An arginine on a helix of the target, a RelE/ParE family toxin from a type II toxin-antitoxin system, rests among a tyrosine, a tryptophan and a glutamate of the starting nanobody. Elsewhere, the nanobody's CDR2 and CDR3 loops meet a mix of hydrophobic and charged side chains. All structures and binding outcomes in this series of variants are computed, not measured.

The target: MGFFKIDPKGSTEHDLKRIDRQYIPRILEAIESLAENPFPVQSKKLKDSEASYRLRVGDYRIIYQVDQQNKTVVIYHIRHRKDAYKR

The starting binder: QWQLVESGGGLVQAGGSLRLSCTASGFTVSSAVMGWYRQTAGNEREWVALIGRGGLLFYADSVKGRFTISRDNAKNTVYLQMNSLKPEDTAVYYCTAEEVIPGTPENDEYWGQGTPVTVSS

Modelled complex:
């Protein structure tokens, strides 16, 4: 299976400003691991979505979509677990 | 022993460019999340740019479009190309490396000594 491109949206860079700095390396590692496997065991498909997922990293959730046609993982948000249900 | 050595700082006029270098020894830059932080007088260090192990790039809003982080694995070196410099970019710039310690909440964290950059008007 081919390597997926990671496409973080500008909203992700804005979210990084609010993240506890010590979590940033783990979050980046988790995002990059999606290039090899966009569906790791800690990921779950979001309810009522075509291709949206959340990946758990400690107290944070990475919100992303998988575009299998273009082999791209699009990162939309990094949210604290207490805020992950807020759209 | 793990070391990061920054170079390339100095005095530059507004609108000018500088390229900072950060050479690692004791570890391979491709095995870590590498970054640049900066600190102005009287303030906390703030992140400027990050490059992940797989090459994923992130920039602070204040520098996006003007600064570029890059990595040369053959030279074990990370760069920060700073273009269109402003007086507000005046700071001490620090190179960082962080490796996640598997199975723990801890990271191995390394900082360079810093390289001062002054942008005059």
């Amino acid at each position: 299976m081919g390597f997926f491109k990671i496409d973080p949206k500008g909203s992700t860079e804005h979210d990084l400003k609010r993240i506890d700095r010590q979590y940033i390396p783990r979050i980046l590692e988790a995002i990059e691991s999606l290039a090899e496997n966009p569906f790791p065991v800690q990921s779950k498909k979001l309810k009522d979505s075509e291709a949206s997922y959340r990946l758990r990293v400690g107290d944070y959730r990475i919100i992303y979509q998988v575009d299998q046609q273009n082999k791209t993982v699009v990162i939309y948000h990094i949210r604290h677990r207490k805020d992950a249900y807020k759209r | 022993q793990w070391q990061l050595v920054e170079s390339g700082g100095g005095l530059v006029q507004a609108g000018g460019s500088l390229r900072l270098s950060c050479t690692a020894s004791g570890f391979t830059v491709s095995s870590a999340v590498m970054g640049w932080y900066r600190q102005t007088a009287g303030n906390e260090r703030e992140w400027v740019a990050l490059i992940g192990r797989g090459g994923l790039l992130f920039y602070a809003d204040s520098v996006k479009g003007r600064f570029t982080i890059s990595r040369d694995n053959a030279k074990n070196t990370v760069y920060l190309q700073m273009n269109s410099l402003k007086p507000e970019d005046t700071a001490v710039y620090y190179c960082t490396a962080e490796e996640v310690i598997p199975g723990t909440p801890e990271n191995d964290e390394y900082w360079g000594q810093g390289t001062p950059v002054t942008v005059s008007s």

Numbering runs sequentially along each chain, not by an antibody scheme.

Q: Is G52D+R53Y, in the binder's CDR2, beneficial, detrimental or neutral?

A: Strongly detrimental, by prediction. Binder G52 originally grazes target E32, while R53 forms a salt bridge with target E29. The variant cannot be placed reliably, so its contacts are unknown. An aspartate near these glutamates plausibly causes repulsion, but the changes cannot be judged separately. The starting design stays.

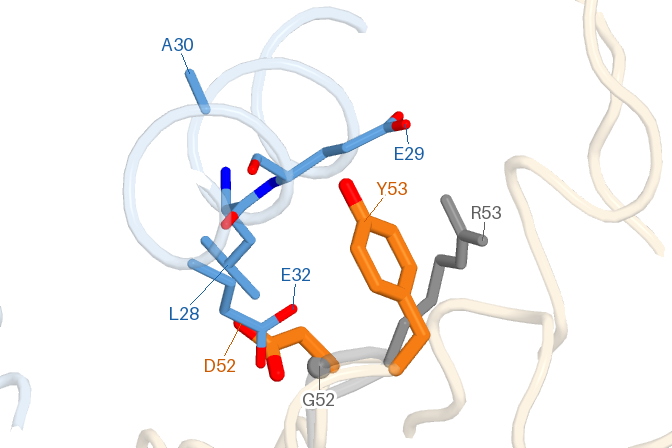
G52D+R53Y laid onto the earlier pose near target L28, E29, A30 and E32, with old side chains gray, new ones orange and target residues blue. Each close-up shows one of several predicted models, with close polar atoms joined by dashes; some don't hold up in repeat predictions, and the text doesn't count them.

Q: Does V100I, in CDR3, reduce the binder's affinity?

A: No, it raises predicted affinity and is carried forward. Both side chains lie against target P25 and R26, and binder I101 gains a backbone hydrogen bond to R26. Isoleucine's extra carbon probably fills this spot more snugly.

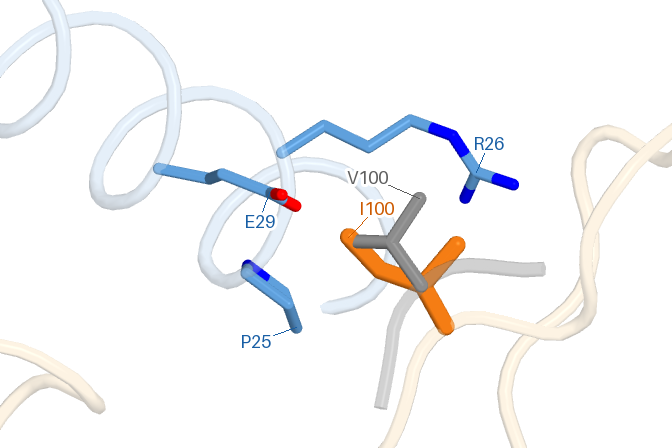
V100I beside target P25, R26 and E29.

Q: Is E98N, also in CDR3, likely to harm binding?

A: No, it is predicted to help, and it is kept. Binder position 98 gives up a salt bridge with target R21 but still touches P25. Binder L50 gains contact with target I24 and L28, N107 trades a hydrogen bond to target Q22 for contact with P25, and W47 leaves target K17. The shorter, neutral side chain may let the surfaces settle together better.

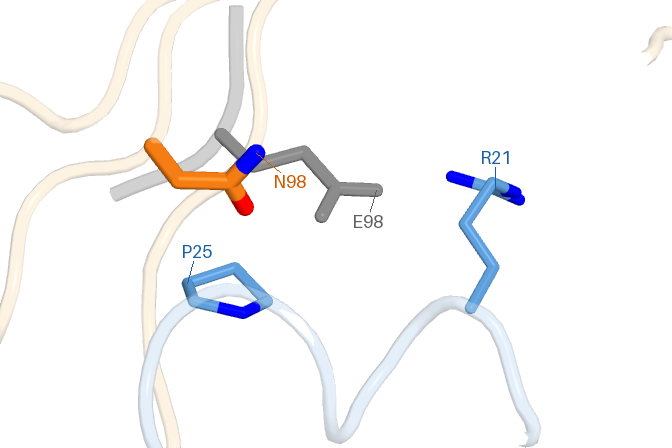
E98N beside target R21 and P25.

Q: Should L56Y+P105D bind worse than the best design so far?

A: Yes, it is expected to, and it is dropped. In CDR2, binder L56 touches target I6, P8, I31 and E32; tyrosine exchanges P8 and I31 for L28. Nearby, binder F58 loses target T12 and E13, and Y59 loses its backbone hydrogen bond to E13. The bulky ring may shift the loop, although D105 in CDR3, now against target G58, could also contribute.

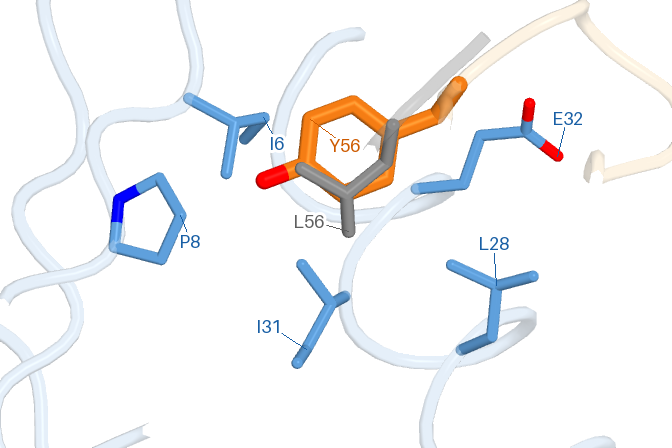
L56Y among target I6, P8, L28, I31 and E32.

Q: Does the CDR2 variant G55N+F58H hold the target more tightly?

A: Seemingly not; its modelled grip loosens greatly, and neither change stays. Binder F58 spans target P8, T12, E13, L16 and L28, whereas histidine reaches only L28. Binder N55 retains the backbone hydrogen bond to target E32. That points toward the smaller, more polar ring, without ruling out a cost from losing glycine.

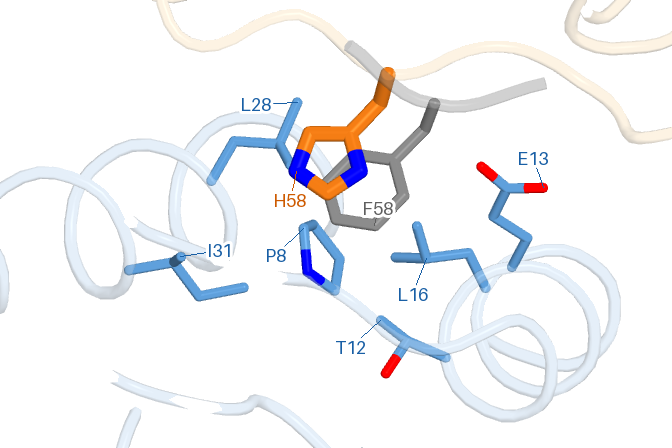
F58H among target P8, T12, E13, L16, L28 and I31.

Q: Which label suits G52A+D108N: beneficial, detrimental or neutral?

A: Beneficial in the prediction, so both are carried forward. Binder A52 rests against target L28 and E32, which glycine only brushes. Position 108, in CDR3, has no lasting target contact either way. A methyl group filling a small gap is the likelier explanation, though it is not tested alone.

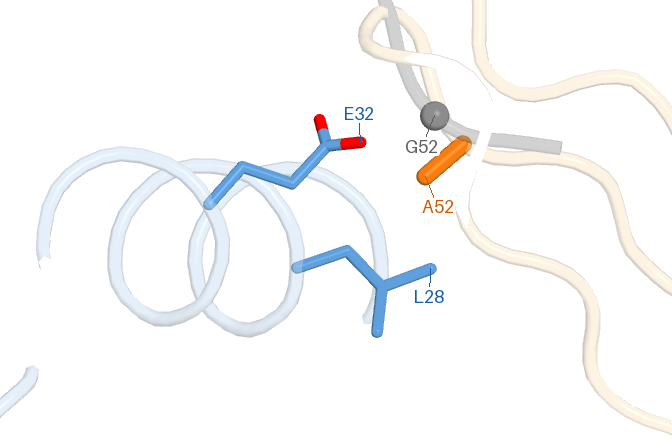
G52A beside target L28 and E32.

Q: Does G54Q, in CDR2, lower affinity for the target?

A: No, computed affinity is about the same, and glycine stays. Glutamine keeps the backbone hydrogen bond to target E32 and also leans against that residue. The added contact brings no evident benefit, suggesting that the backbone does the work here.

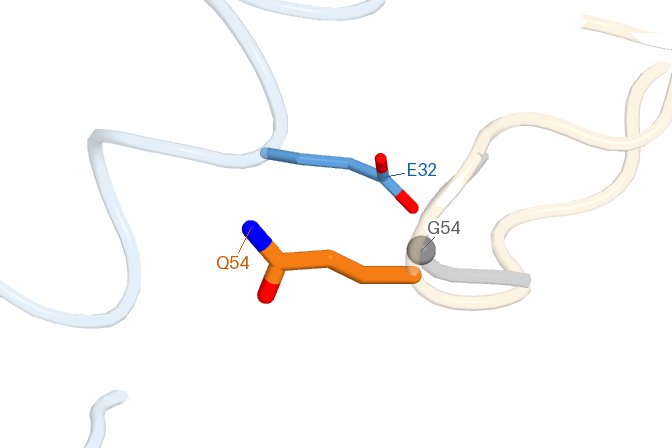
G54Q beside target E32.

Q: Is I100L likely to be harmful to binding?

A: No, it is predicted to be neutral, so isoleucine remains. Either residue on the binder meets target P25, R26 and E29. They are equal in size, and this spot appears indifferent to where the side chain branches.

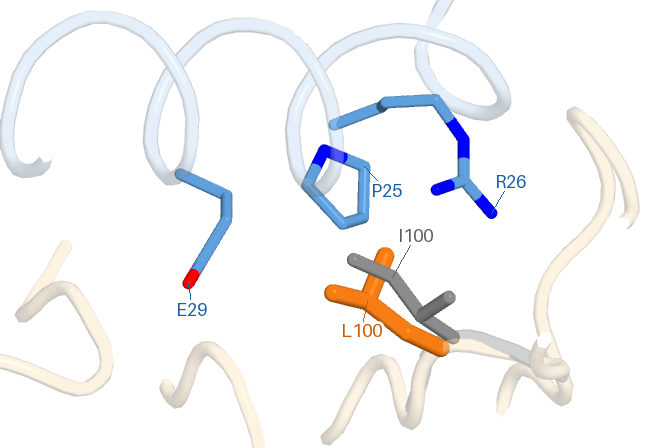
I100L beside target P25, R26 and E29.

Q: Would A52R+L56H be expected to bind worse than the best design so far?

A: Yes, far worse in the prediction, and it is discarded. Beforehand, binder A52 touches target L28 and E32, and binder L56 touches I6 and E32; afterward, no trustworthy arrangement emerges. Arginine may be too large for alanine's niche despite the acids nearby, while histidine makes a hydrophobic contact point more polar.

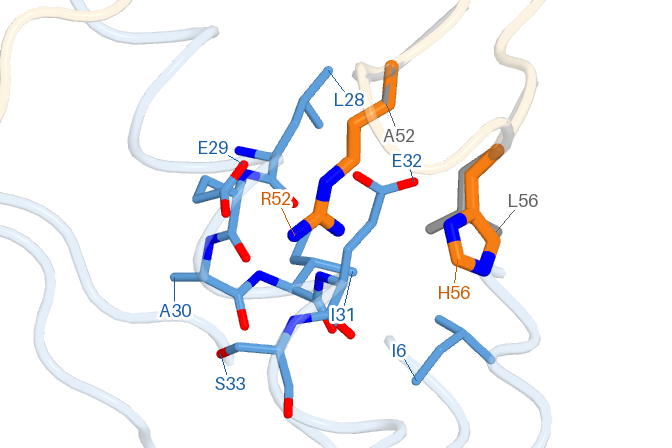
A52R+L56H laid onto the earlier pose, near target residues including I6, L28, E29 and E32.

Q: Does G55L+N98R give the binder a tighter hold?

A: Seemingly not; the predicted hold is much looser, and the pair is dropped. Binder R98 still touches target P25 but brings a positive charge close to target R21, which loses contact with binder W111. Repulsion is a reasonable suspect. Binder L55 keeps the backbone bond to target E32, though replacing glycine might strain the loop.

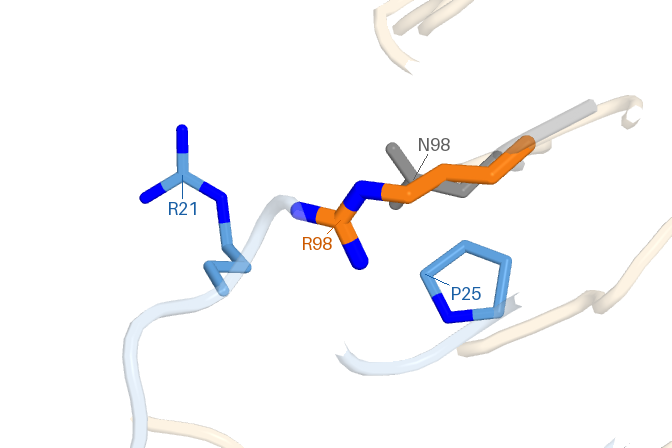
N98R beside target R21 and P25.

Q: Beneficial, detrimental or neutral: which describes L56V+F58M?

A: Detrimental, as modelled, so neither is kept. The binder's shorter V56 no longer reaches target I6. Its M58 retains target P8, L16 and L28 but loses E13, as does the backbone of binder Y59. Hydrophobic character alone seems insufficient here without the matching reach and shape.

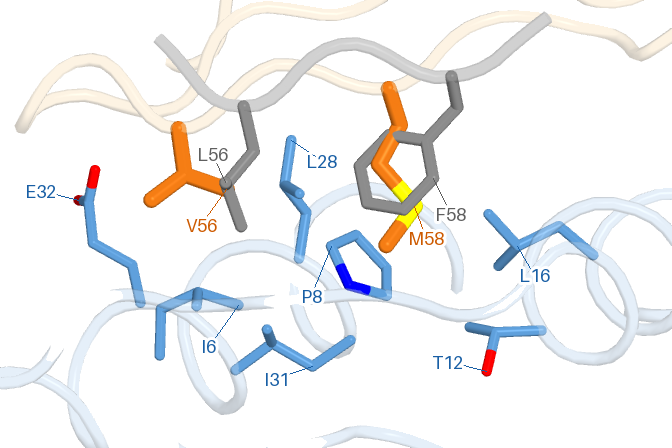
L56V+F58M among target I6, P8, T12, L16, L28, I31 and E32.

Q: Does R53E+F58Y reduce the binder's affinity?

A: Yes, predicted affinity falls, and the design is set aside. At binder position 53, a salt bridge with target E29 becomes a meeting of negative charges. Binder Y58 touches the same target residues as phenylalanine. Repulsion is the more visible explanation, but the added hydroxyl could carry its own cost.

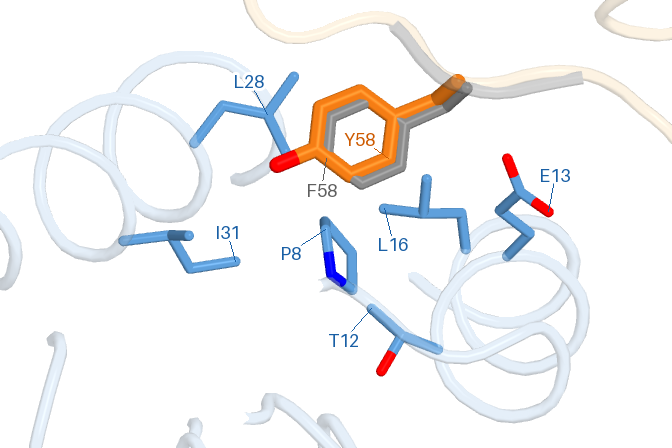
F58Y among target P8, T12, E13, L16, L28 and I31.

Q: Is L56Y+I101W likely to hurt binding?

A: Yes, it is predicted to, and it goes no further. Binder Y56 keeps target I6 and E32, and W101 in CDR3 keeps its backbone bond to target R26. However, binder F58 and Y59 both lose target E13. The earlier design containing L56Y shows the same losses, suggesting that tyrosine disturbs its neighbors.

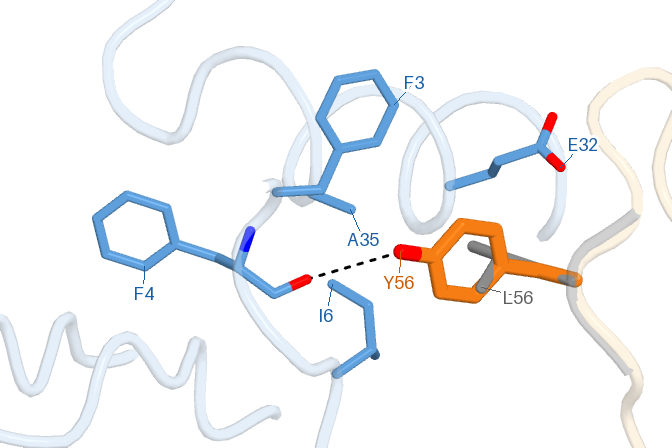
L56Y near target F3, F4, I6, E32 and A35, with the old binder laid onto the new pose.

Q: Should the CDR3 variant T104D+N107Y bind worse than the best design so far?

A: Yes, its computed binding is weaker, so it is passed over. Binder Y107 still meets target P25, but D104 loses threonine's backbone hydrogen bond to target R26. Binder I100, I101 and E106 also let go of R26. An acid might seem a natural partner for arginine, yet the loop's placement appears to matter more.

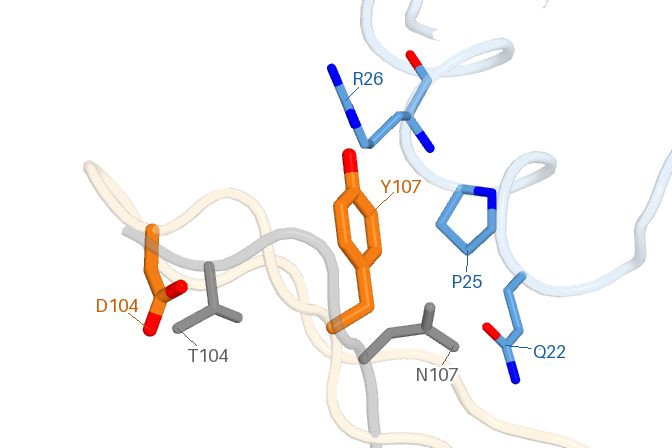
T104D+N107Y beside target Q22, P25 and R26.

Q: Does the R53V+E109D variant hold on to the target more tightly?

A: Seemingly yes, according to the prediction, and both changes are kept. Binder V53 gives up the salt bridge with target E29 and only skims E32. In CDR3, the shorter D109 preserves the salt bridge with target R21, which gains hydrogen bonds from binder Y37 and, at its backbone, binder N98. A better-seated R21 may explain the gain, but neither change is isolated.

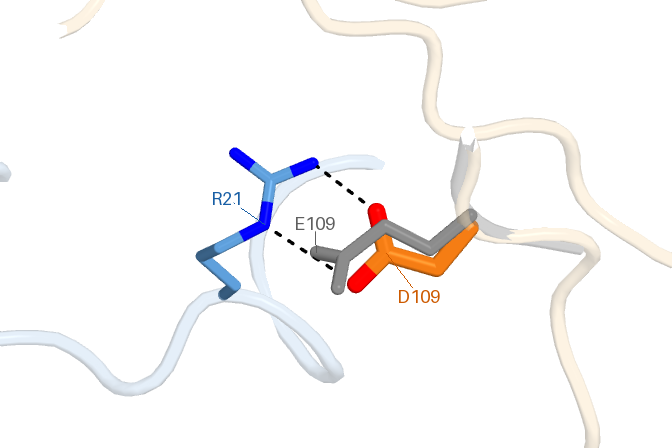
E109D beside target R21.

Q: Is V53I+L57S, in CDR2, beneficial, detrimental or neutral?

A: Neutral, by prediction, so it is not adopted. Before and after, binder position 53 makes only glancing contact with target E32, and position 57 with target E13. Such marginal contacts probably leave little to gain or lose from these changes.

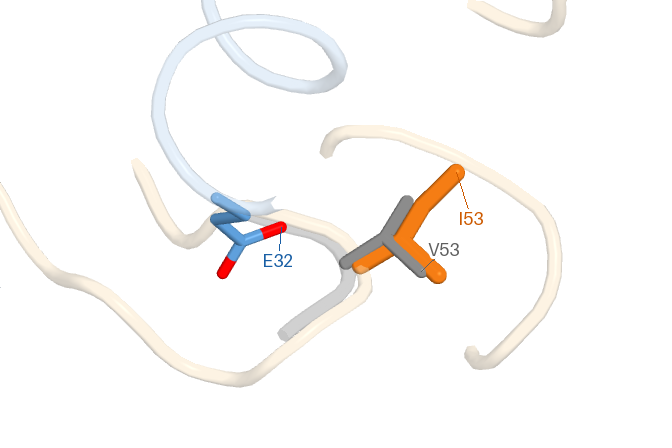
V53I beside target E32.

The best design overall carries G52A+R53V+E98N+V100I+D108N+E109D. It is predicted to bind far better than the start, with a confidently modelled interface.

Its sequence: QWQLVESGGGLVQAGGSLRLSCTASGFTVSSAVMGWYRQTAGNEREWVALIAVGGLLFYADSVKGRFTISRDNAKNTVYLQMNSLKPEDTAVYYCTANEIIPGTPENNDYWGQGTPVTVSS

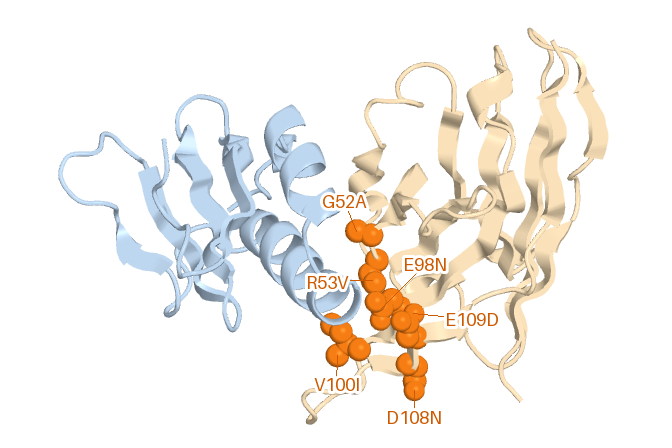
The final complex, with the target pale blue, the binder pale orange and side chains that differ from the start as orange spheres.

For the target's hydrophobic patch of I6, P8, L16 and L28, the predictions favor a closely fitted CDR2: alanine at 52, leucine at 56 and phenylalanine at 58. The binder's backbone at 54 to 56 bonds to target E32, and at Y59 to target E13. Designs with a charged residue at 52, or replacements at 55, 56 or 58, all fare worse, although each carries paired changes. Binder position 53 can do without its salt bridge, but an acid facing target E29 is best avoided.

Around target R21, the predictions favor the binder's framework aromatics Y37 and W111, a short acid at 109, and neutral asparagine at 98 over glutamate or arginine. At target P25 and R26, they favor isoleucine or leucine at binder position 100, in a CDR3 loop whose backbone stays within bonding reach of R26.